User: The target is a DUF3459 domain-containing protein from Mediterraneibacter.

Target sequence: MKSAKRERKYRKRLDTILNFYKKLIQLRKKLPVIANGTIRFLDEESEGVIGYVRELEGTKLVVLCNLCEEENKVVWQSEWDSYELLLGNYSDGKVDGTLRPYECKVMRSI

Starting nanobody, numbered sequentially like the target: QVQLVESGGGLVQAEGSLRLSCLVSGDEFRTYAVGWYRQAPGKQREFVARILSNGNIKYADSVRGRFTISKDNSKKTLYLQMGSLQPEDTAVYYCRLASIDDYWGQGTQVTVSS

Structure prediction before any mutation:
Amino acid sequence: MKSAKRERKYRKRLDTILNFYKKLIQLRKKLPVIANGTIRFLDEESEGVIGYVRELEGTKLVVLCNLCEEENKVVWQSEWDSYELLLGNYSDGKVDGTLRPYECKVMRSI
Amino acid sequence: QVQLVESGGGLVQAEGSLRLSCLVSGDEFRTYAVGWYRQAPGKQREFVARILSNGNIKYADSVRGRFTISKDNSKKTLYLQMGSLQPEDTAVYYCRLASIDDYWGQGTQVTVSS
């Protein structure tokens, strides 16, 4: 019972990452900042966290991804408190400095 | 597919009040930022108010203190309580859900007579 539940949870997380990537490709088609903006990688302490910022004409887009099955914290910037979540692979819309297992999110400056 | 339907617009005298509603189809209502924009004749659409996914609320300076945004997750409805209305608030008001597809309603007319 525990093994089947854990395997189902594991498969669900892998599907979530795939679906997030597919949606990120859609955002690239719709947002010039993703297609043509500059890119700057964030200096995160955890090797399992990838973060970067795209910027074009004053618009910033922040992408944060936890590639681990463990919870990780990001170096949160206070300006991100006002950003809009555009895409997230957890359905509750939580946006804070904690990334749950395999959590990925895209946020846009207002 | 997310659909947004605004209601509650109408004609009101200056200093009056109106309450706008926006019914949102789909679970995205709880996940993404929702807000109100408006467009007066001959002008570009402008931001009015929004509730971010973290719960933070933002208002345009021109409406701060007069308008109150709120939402009811169980009814999937976004609200805008507009008070102390002035003729310059006359516009078509649009409901927005800010996701990758950036959904908009068809708008509801608010007309403030002097």
């Amino acid at each position: 019972m525990k093994s089947a539940k854990r395997e189902r949870k594991y498969r669900k997380r892998l599907d979530t990452i795939l679906n997030f990537y597919k949606k990120l490709i859609q955002l690239r088609k719709k947002l010039p900042v993703i297609a043509n903006g500059t890119i700057r990688f964030l200096d995160e302490e955890s090797e399992g966290v990838i973060g970067y910022v795209r910027e074009l004409e004053g618009t910033k887009l922040v992408v944060l991804c936890n590639l681990c099955e463990e919870e990780n914290k990001v170096v949160w910037q206070s300006e991100w408190d006002s950003y809009e979540l555009l895409l997230g692979n957890y359905s509750d819309g939580k946006v804070d400095g904690t990334l749950r297992p395999y959590e990925c999110k895209v946020m846009r400056s207002i | 597919q997310v659909q947004l339907v605004e209601s509650g617009g109408g004609l009101v005298q200056a200093e009056g009040s109106l309450r706008l509603s926006c019914l949102v189809s789909g679970d995205e209502f709880r996940t993404y930022a929702v807000g109100w924009y408006r467009q007066a004749p001959g002008k570009q659409r402008e931001f009015v108010a929004r509730i971010l996914s973290n719960g933070n609320i933002k208002y345009a300076d021109s409406v701060r203190g007069r308008f109150t945004i709120s939402k009811d997750n169980s009814k999937k409805t976004l609200y805008l309580q507009m008070g102390s209305l002035q003729p310059e608030d006359t516009a078509v008001y649009y409901c927005r859900l800010a996701s990758i597809d950036d959904y908009w309603g068809q708008g509801t007319q608010v007309t403030v007579s002097s």

Expert: Every structure and binding outcome here is computed, not measured.

User: Claim: the p.Leu52Phe/p.Ser53Thr candidate is a better predicted binder than the starting design. Agree or disagree?

Expert: Disagree; it is predicted to bind worse. In the binder's CDR2 loop, Leu52 rests on target Ser82 and Glu84, while Ser53 touches target Leu85 and hydrogen-bonds to the Gly93 backbone. The larger pair yields no reliable pose, and either change could be responsible.

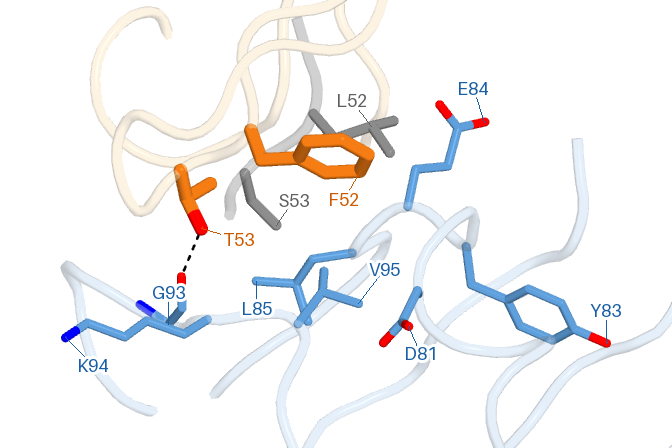
Changes p.Leu52Phe/p.Ser53Thr near target Glu84, Leu85 and Gly93, with old side chains gray, new ones orange and target residues blue. In every panel, a dashed line is a polar contact in that particular model; only those that persist from model to model count as bonds in the text.

User: Can p.Leu52Ser be regarded as beneficial for engaging the target?

Expert: No, it is predicted to be detrimental. The complex becomes uncertain, suggesting that this design relies on leucine's packing against target Ser82 and Glu84.

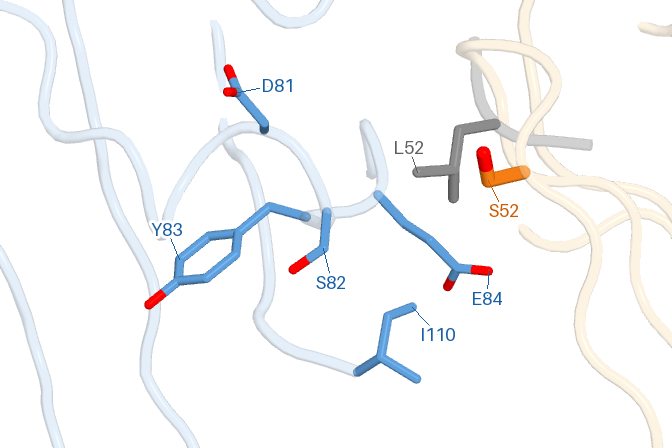
Change p.Leu52Ser near target Ser82 and Glu84.

User: Is the interaction likely to be reinforced by p.Thr31Val?

Expert: No, likely left as is. In CDR1, valine lacks the hydroxyl to keep threonine's hydrogen bond to the target Ser91 backbone, but contacts target Asp92 and Gly93 instead, apparently an even trade.

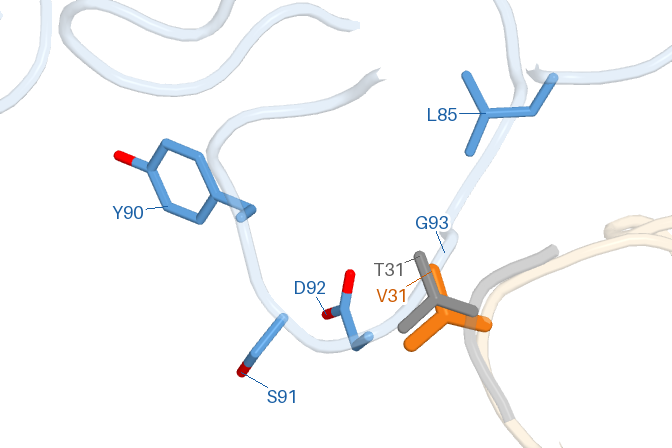
Change p.Thr31Val near target Ser91, Asp92 and Gly93.

User: Is p.Ser53Thr alone better, worse or the same for binding?

Expert: Worse, by prediction, with no dependable pose. Threonine retains a hydroxyl, but its extra methyl may crowd serine's spot between target Leu85 and Gly93.

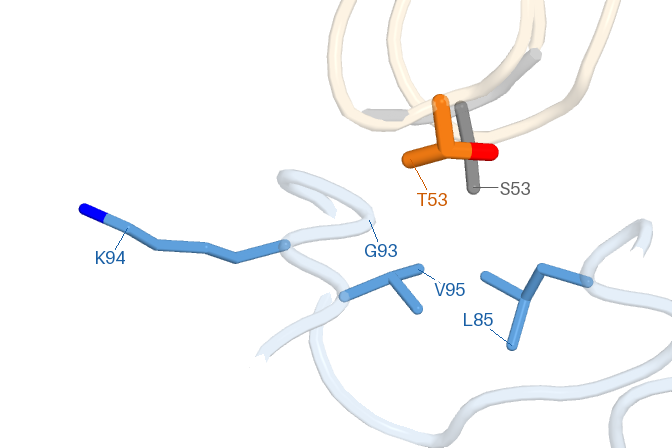
Change p.Ser53Thr near target Leu85 and Gly93.

User: Claim: p.Ser53Leu/p.Asp101Ile improves predicted binding. Agree or disagree?

Expert: Disagree; modelled binding is worse and the placement uncertain. These hydrophobic residues can form neither Ser53's hydrogen bond to target Gly93 nor the salt bridge from CDR3's Asp101 to target Lys30. Either loss could matter.

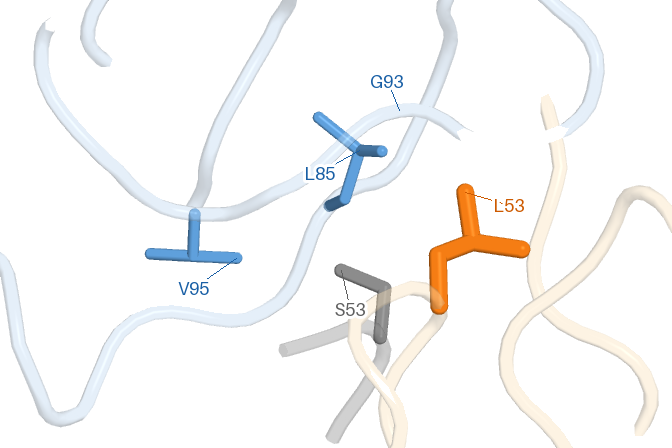
Change p.Ser53Leu near target Leu85, Gly93 and Val95.

User: Can p.Ala98Val be considered beneficial?

Expert: No, it is computed to be inconsequential. This CDR3 alanine only grazes target Glu84 through Leu86. Valine presses against Glu84, but binder Arg96 loses its salt bridge to that residue, perhaps cancelling the gain.

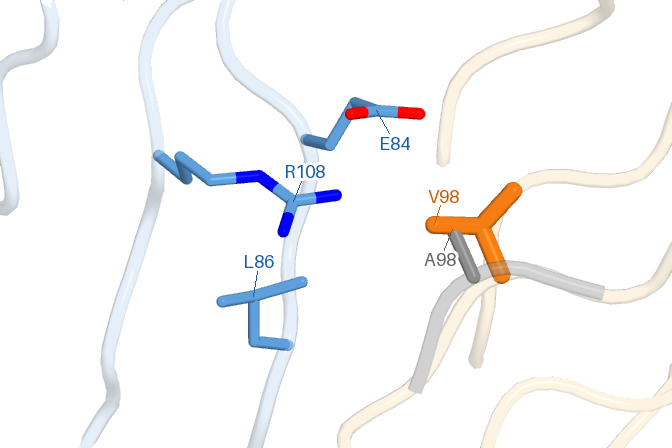
Change p.Ala98Val near target Glu84, Leu86 and Arg108.

User: Is p.Ser99Ile likely to reinforce the interaction?

Expert: No, it likely undermines it. Ser99 in CDR3 just brushes target Leu86, and isoleucine gives no trustworthy pose. Branching so near the backbone may fit poorly here.

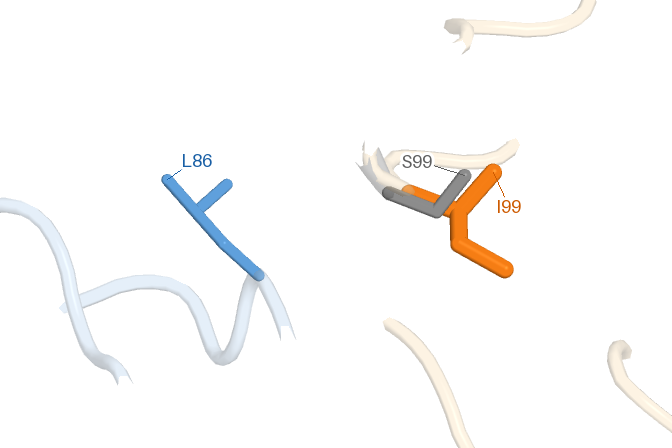
Change p.Ser99Ile near target Leu86.

User: Is p.Ser99Tyr better, worse or the same?

Expert: Better, in the prediction, making it the best design so far. Tyrosine reaches far enough to hydrogen-bond with Lys23 on a target helix. Binder Tyr32 also gains a hydrogen bond to the target Gly88 backbone, and binder Asp102 a salt bridge to target Arg108. These apparently outweigh CDR2's lost contacts, Leu52 with target Ser82 and Asn54 with target Asp81.

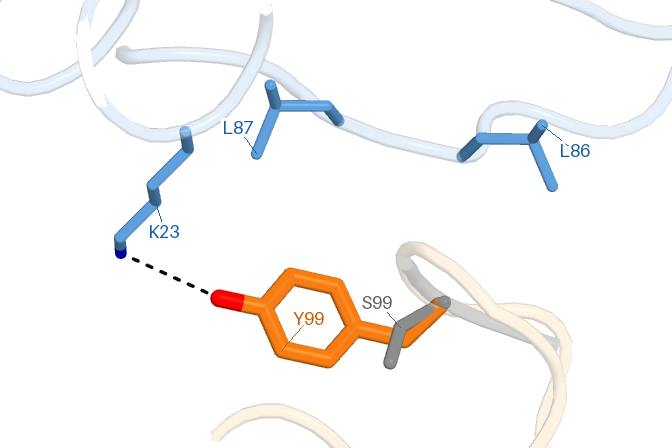
Change p.Ser99Tyr near target Lys23, Leu86 and Leu87.

User: Claim: adding p.Arg30Asn beats the best design so far. Agree or disagree?

Expert: Disagree; predicted binding is about equal. Neither side chain makes lasting contact with the target from this CDR1 position, so Arg30 stays.

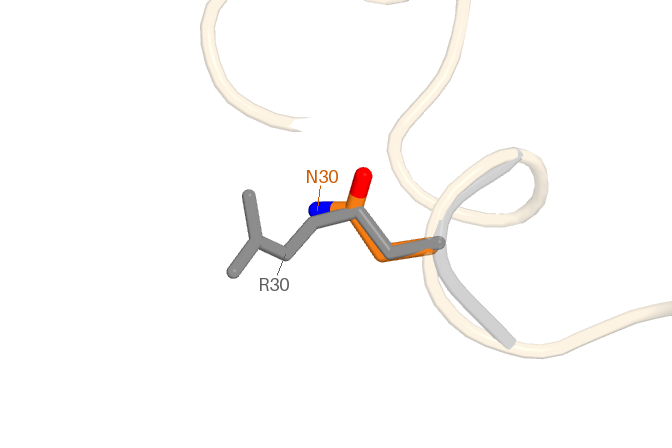
Change p.Arg30Asn, with no target residue close enough to draw.

User: Can p.Arg50Lys/p.Ile100Met be regarded as beneficial?

Expert: Yes, it is predicted to be highly beneficial and becomes the best design so far. In CDR2, lysine keeps arginine's salt bridge to target Glu84 but drops its contact with Ile110. In CDR3, Ile100 by now packs only against target Leu27, whereas methionine also reaches Lys23 and Leu87, preserving the backbone hydrogen bond with target Leu86. A flexible hydrophobic chain plausibly fills this groove between helix and strand better, though neither change is isolated.

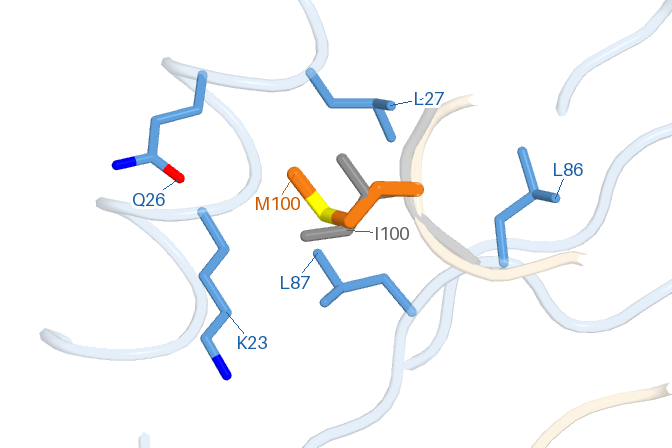
Change p.Ile100Met near target Lys23, Leu27, Leu86 and Leu87.

User: Is p.Leu52Ser likely to reinforce the interaction in this background?

Expert: Yes, it likely does, and it is carried forward. Leu52 now only skims target Asp81 and Glu84, so there is little packing to lose, unlike in the starting design. Serine makes no steady contact, but binder Asn54 settles against target Val95 and hydrogen-bonds to its backbone. The smaller residue may let CDR2 shift.

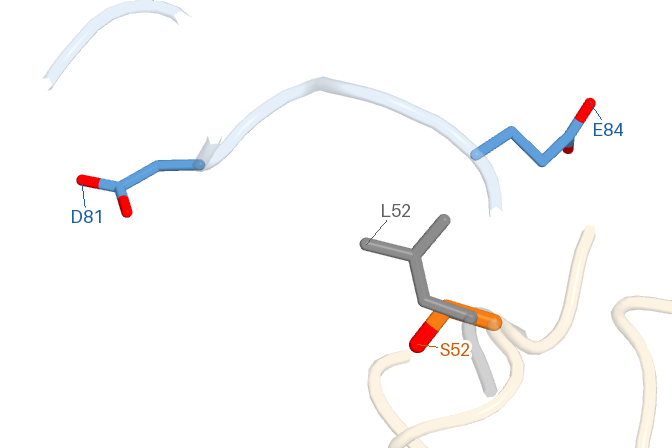
Change p.Leu52Ser near target Asp81 and Glu84.

User: Is p.Lys58Leu/p.Tyr103Phe better, worse or the same as the best design so far?

Expert: The same, as modelled, so it is not kept. Binder position 58 in CDR2 stays clear of the target either way, and both rings at CDR3 position 103 merely graze target Lys30.

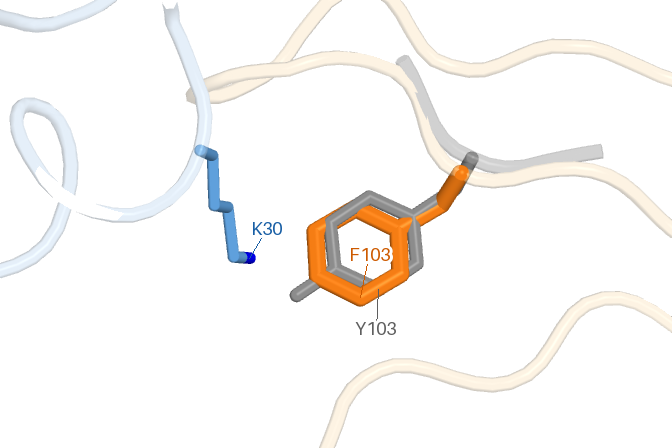
Change p.Tyr103Phe near target Lys30.

User: Claim: p.Tyr103Phe alone gives a better binder. Agree or disagree?

Expert: Disagree; it is predicted to be about equal. The faint contact with target Lys30 fades, suggesting that the tyrosine hydroxyl contributes little.

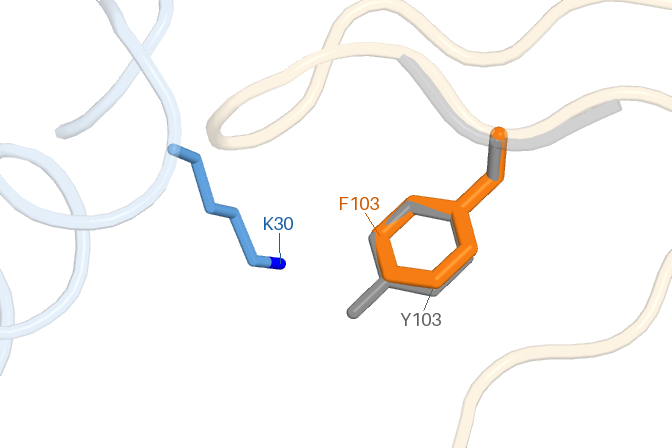
The single change p.Tyr103Phe near target Lys30.

User: Can p.Lys50Arg/p.Tyr99Ala be considered beneficial?

Expert: No, it is predicted to be severely detrimental, leaving no credible pose. Alanine cannot replace tyrosine's hydrogen bond to target Lys23. Arginine could still pair with target Glu84, as it does earlier, so losing tyrosine is a plausible cause, but the effects are not separated.

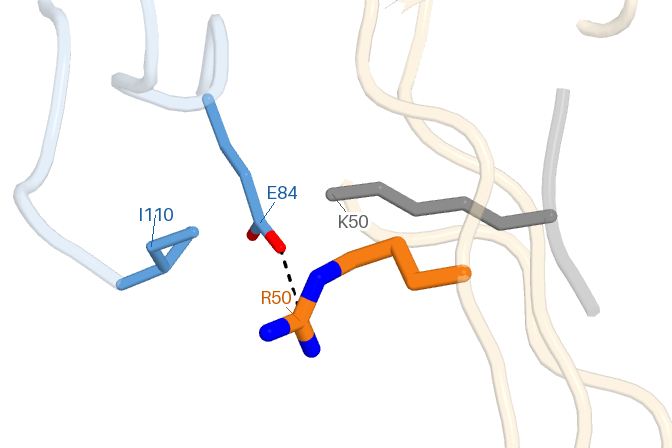
Change p.Lys50Arg near target Glu84 and Ile110.

User: Is p.Tyr32Met likely to reinforce the interaction?

Expert: No, it likely undermines it greatly. This CDR1 tyrosine lies along target Leu85, Leu86 and Leu87 and hydrogen-bonds to the Gly88 backbone. Methionine retains only the first two contacts, and binder Thr31 loses its hydrogen bond to target Ser91. The position seems to need both ring and hydroxyl.

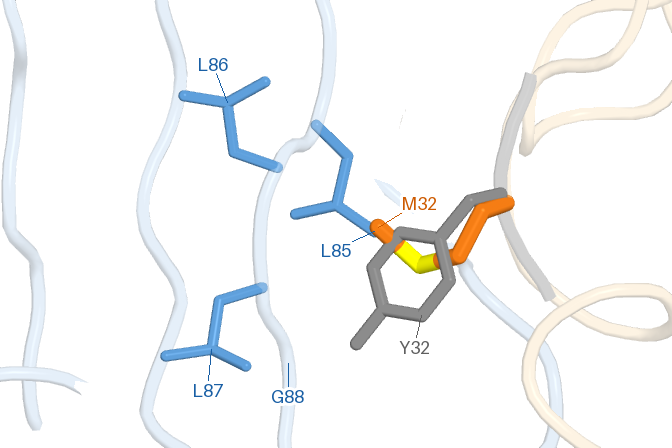
Change p.Tyr32Met near target Leu85, Leu86, Leu87 and Gly88.

User: Is p.Thr31Trp/p.Asn54Asp better, worse or the same?

Expert: Worse, by prediction. Tryptophan touches target Ser91 and Asp92 but lacks threonine's backbone hydrogen bond. Aspartate, which cannot donate a hydrogen bond as asparagine does, loses hold of target Val95 and only brushes Gly93.

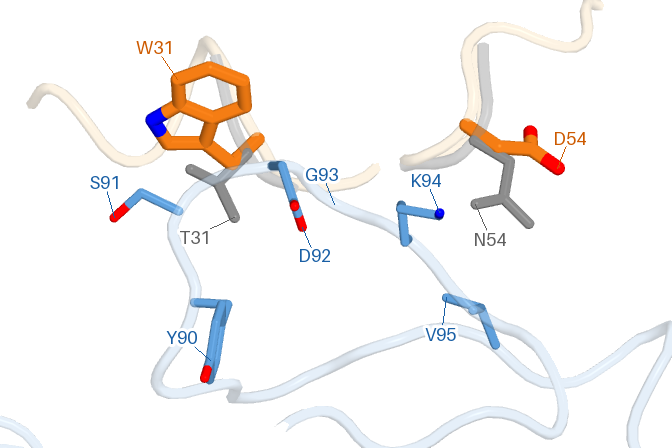
Changes p.Thr31Trp/p.Asn54Asp near target Ser91, Asp92, Gly93 and Val95.

User: Claim: p.Thr31Trp alone beats the best design so far. Agree or disagree?

Expert: Disagree; it is predicted to bind far worse. Packing on target Ser91 and Asp92 again replaces the hydrogen bond, and a new bond from binder Tyr103 to target Lys30 does not compensate. Since valine loses the Ser91 bond harmlessly in the starting design, bulk is the likelier problem. The contacts do not explain why adding Asp54 softens the drop.

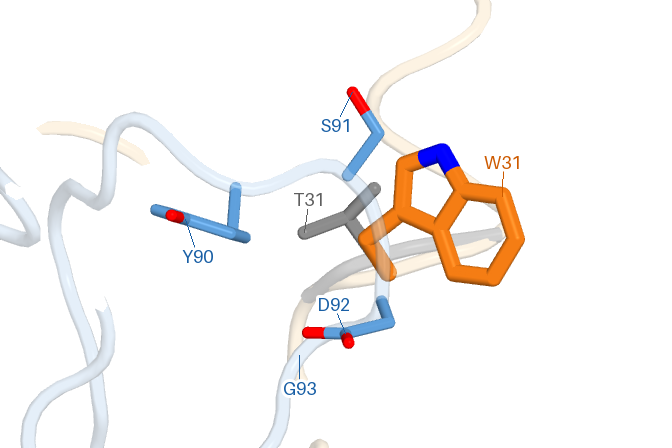
Change p.Thr31Trp near target Ser91 and Asp92.

User: Can p.Thr31Tyr/p.Met100Leu be regarded as beneficial?

Expert: No, it is computed to be strongly detrimental, with no reliable placement. Tyrosine puts another large ring beside target Ser91, and branched leucine may not match methionine's reach across target Lys23, Gln26, Leu27 and Leu87. Either could be responsible.

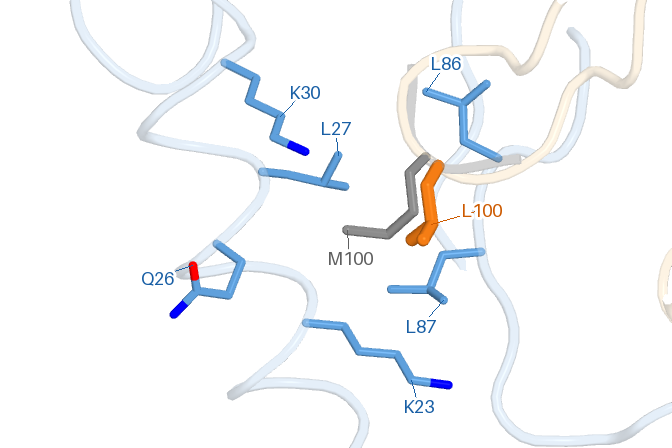
Change p.Met100Leu near target Lys23, Gln26, Leu27 and Leu87.

User: Which design is best overall?

Expert: The one carrying p.Arg50Lys/p.Leu52Ser/p.Ser99Tyr/p.Ile100Met, predicted to bind far better than the start, with a confidently modelled interface.

Its sequence: QVQLVESGGGLVQAEGSLRLSCLVSGDEFRTYAVGWYRQAPGKQREFVAKISSNGNIKYADSVRGRFTISKDNSKKTLYLQMGSLQPEDTAVYYCRLAYMDDYWGQGTQVTVSS

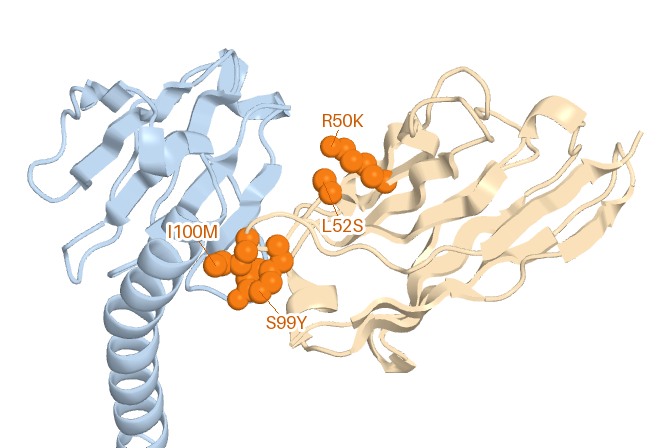
The whole final complex, with the target pale blue, the binder pale orange and changed side chains as orange spheres.

User: What does this target want from a binder?

Expert: The predictions favor covering the target's Leu85 to Gly88 strand and the neighboring helix. Binder Tyr32 supplies a ring and hydroxyl along the strand, Tyr99 hydrogen-bonds to target Lys23, and flexible, hydrophobic Met100 sits between target Leu27 and Leu87. Around them, binder Lys50 and Arg96 offer positive charge to target Glu84, and Asp102 offers negative charge to target Arg108.

Along the target's loop, they favor compact polar residues that bond to its backbone: binder Thr31 to Ser91, Ser53 to Gly93 and Asn54 to Val95. Serine at binder position 52 helps only in the later background, where leucine has lost its packing. Avoid large rings at binder position 31, enlarging Ser53, isoleucine at 99 and giving up Tyr32. The changes tried at binder positions 30, 58, 98 and 103 make little predicted difference.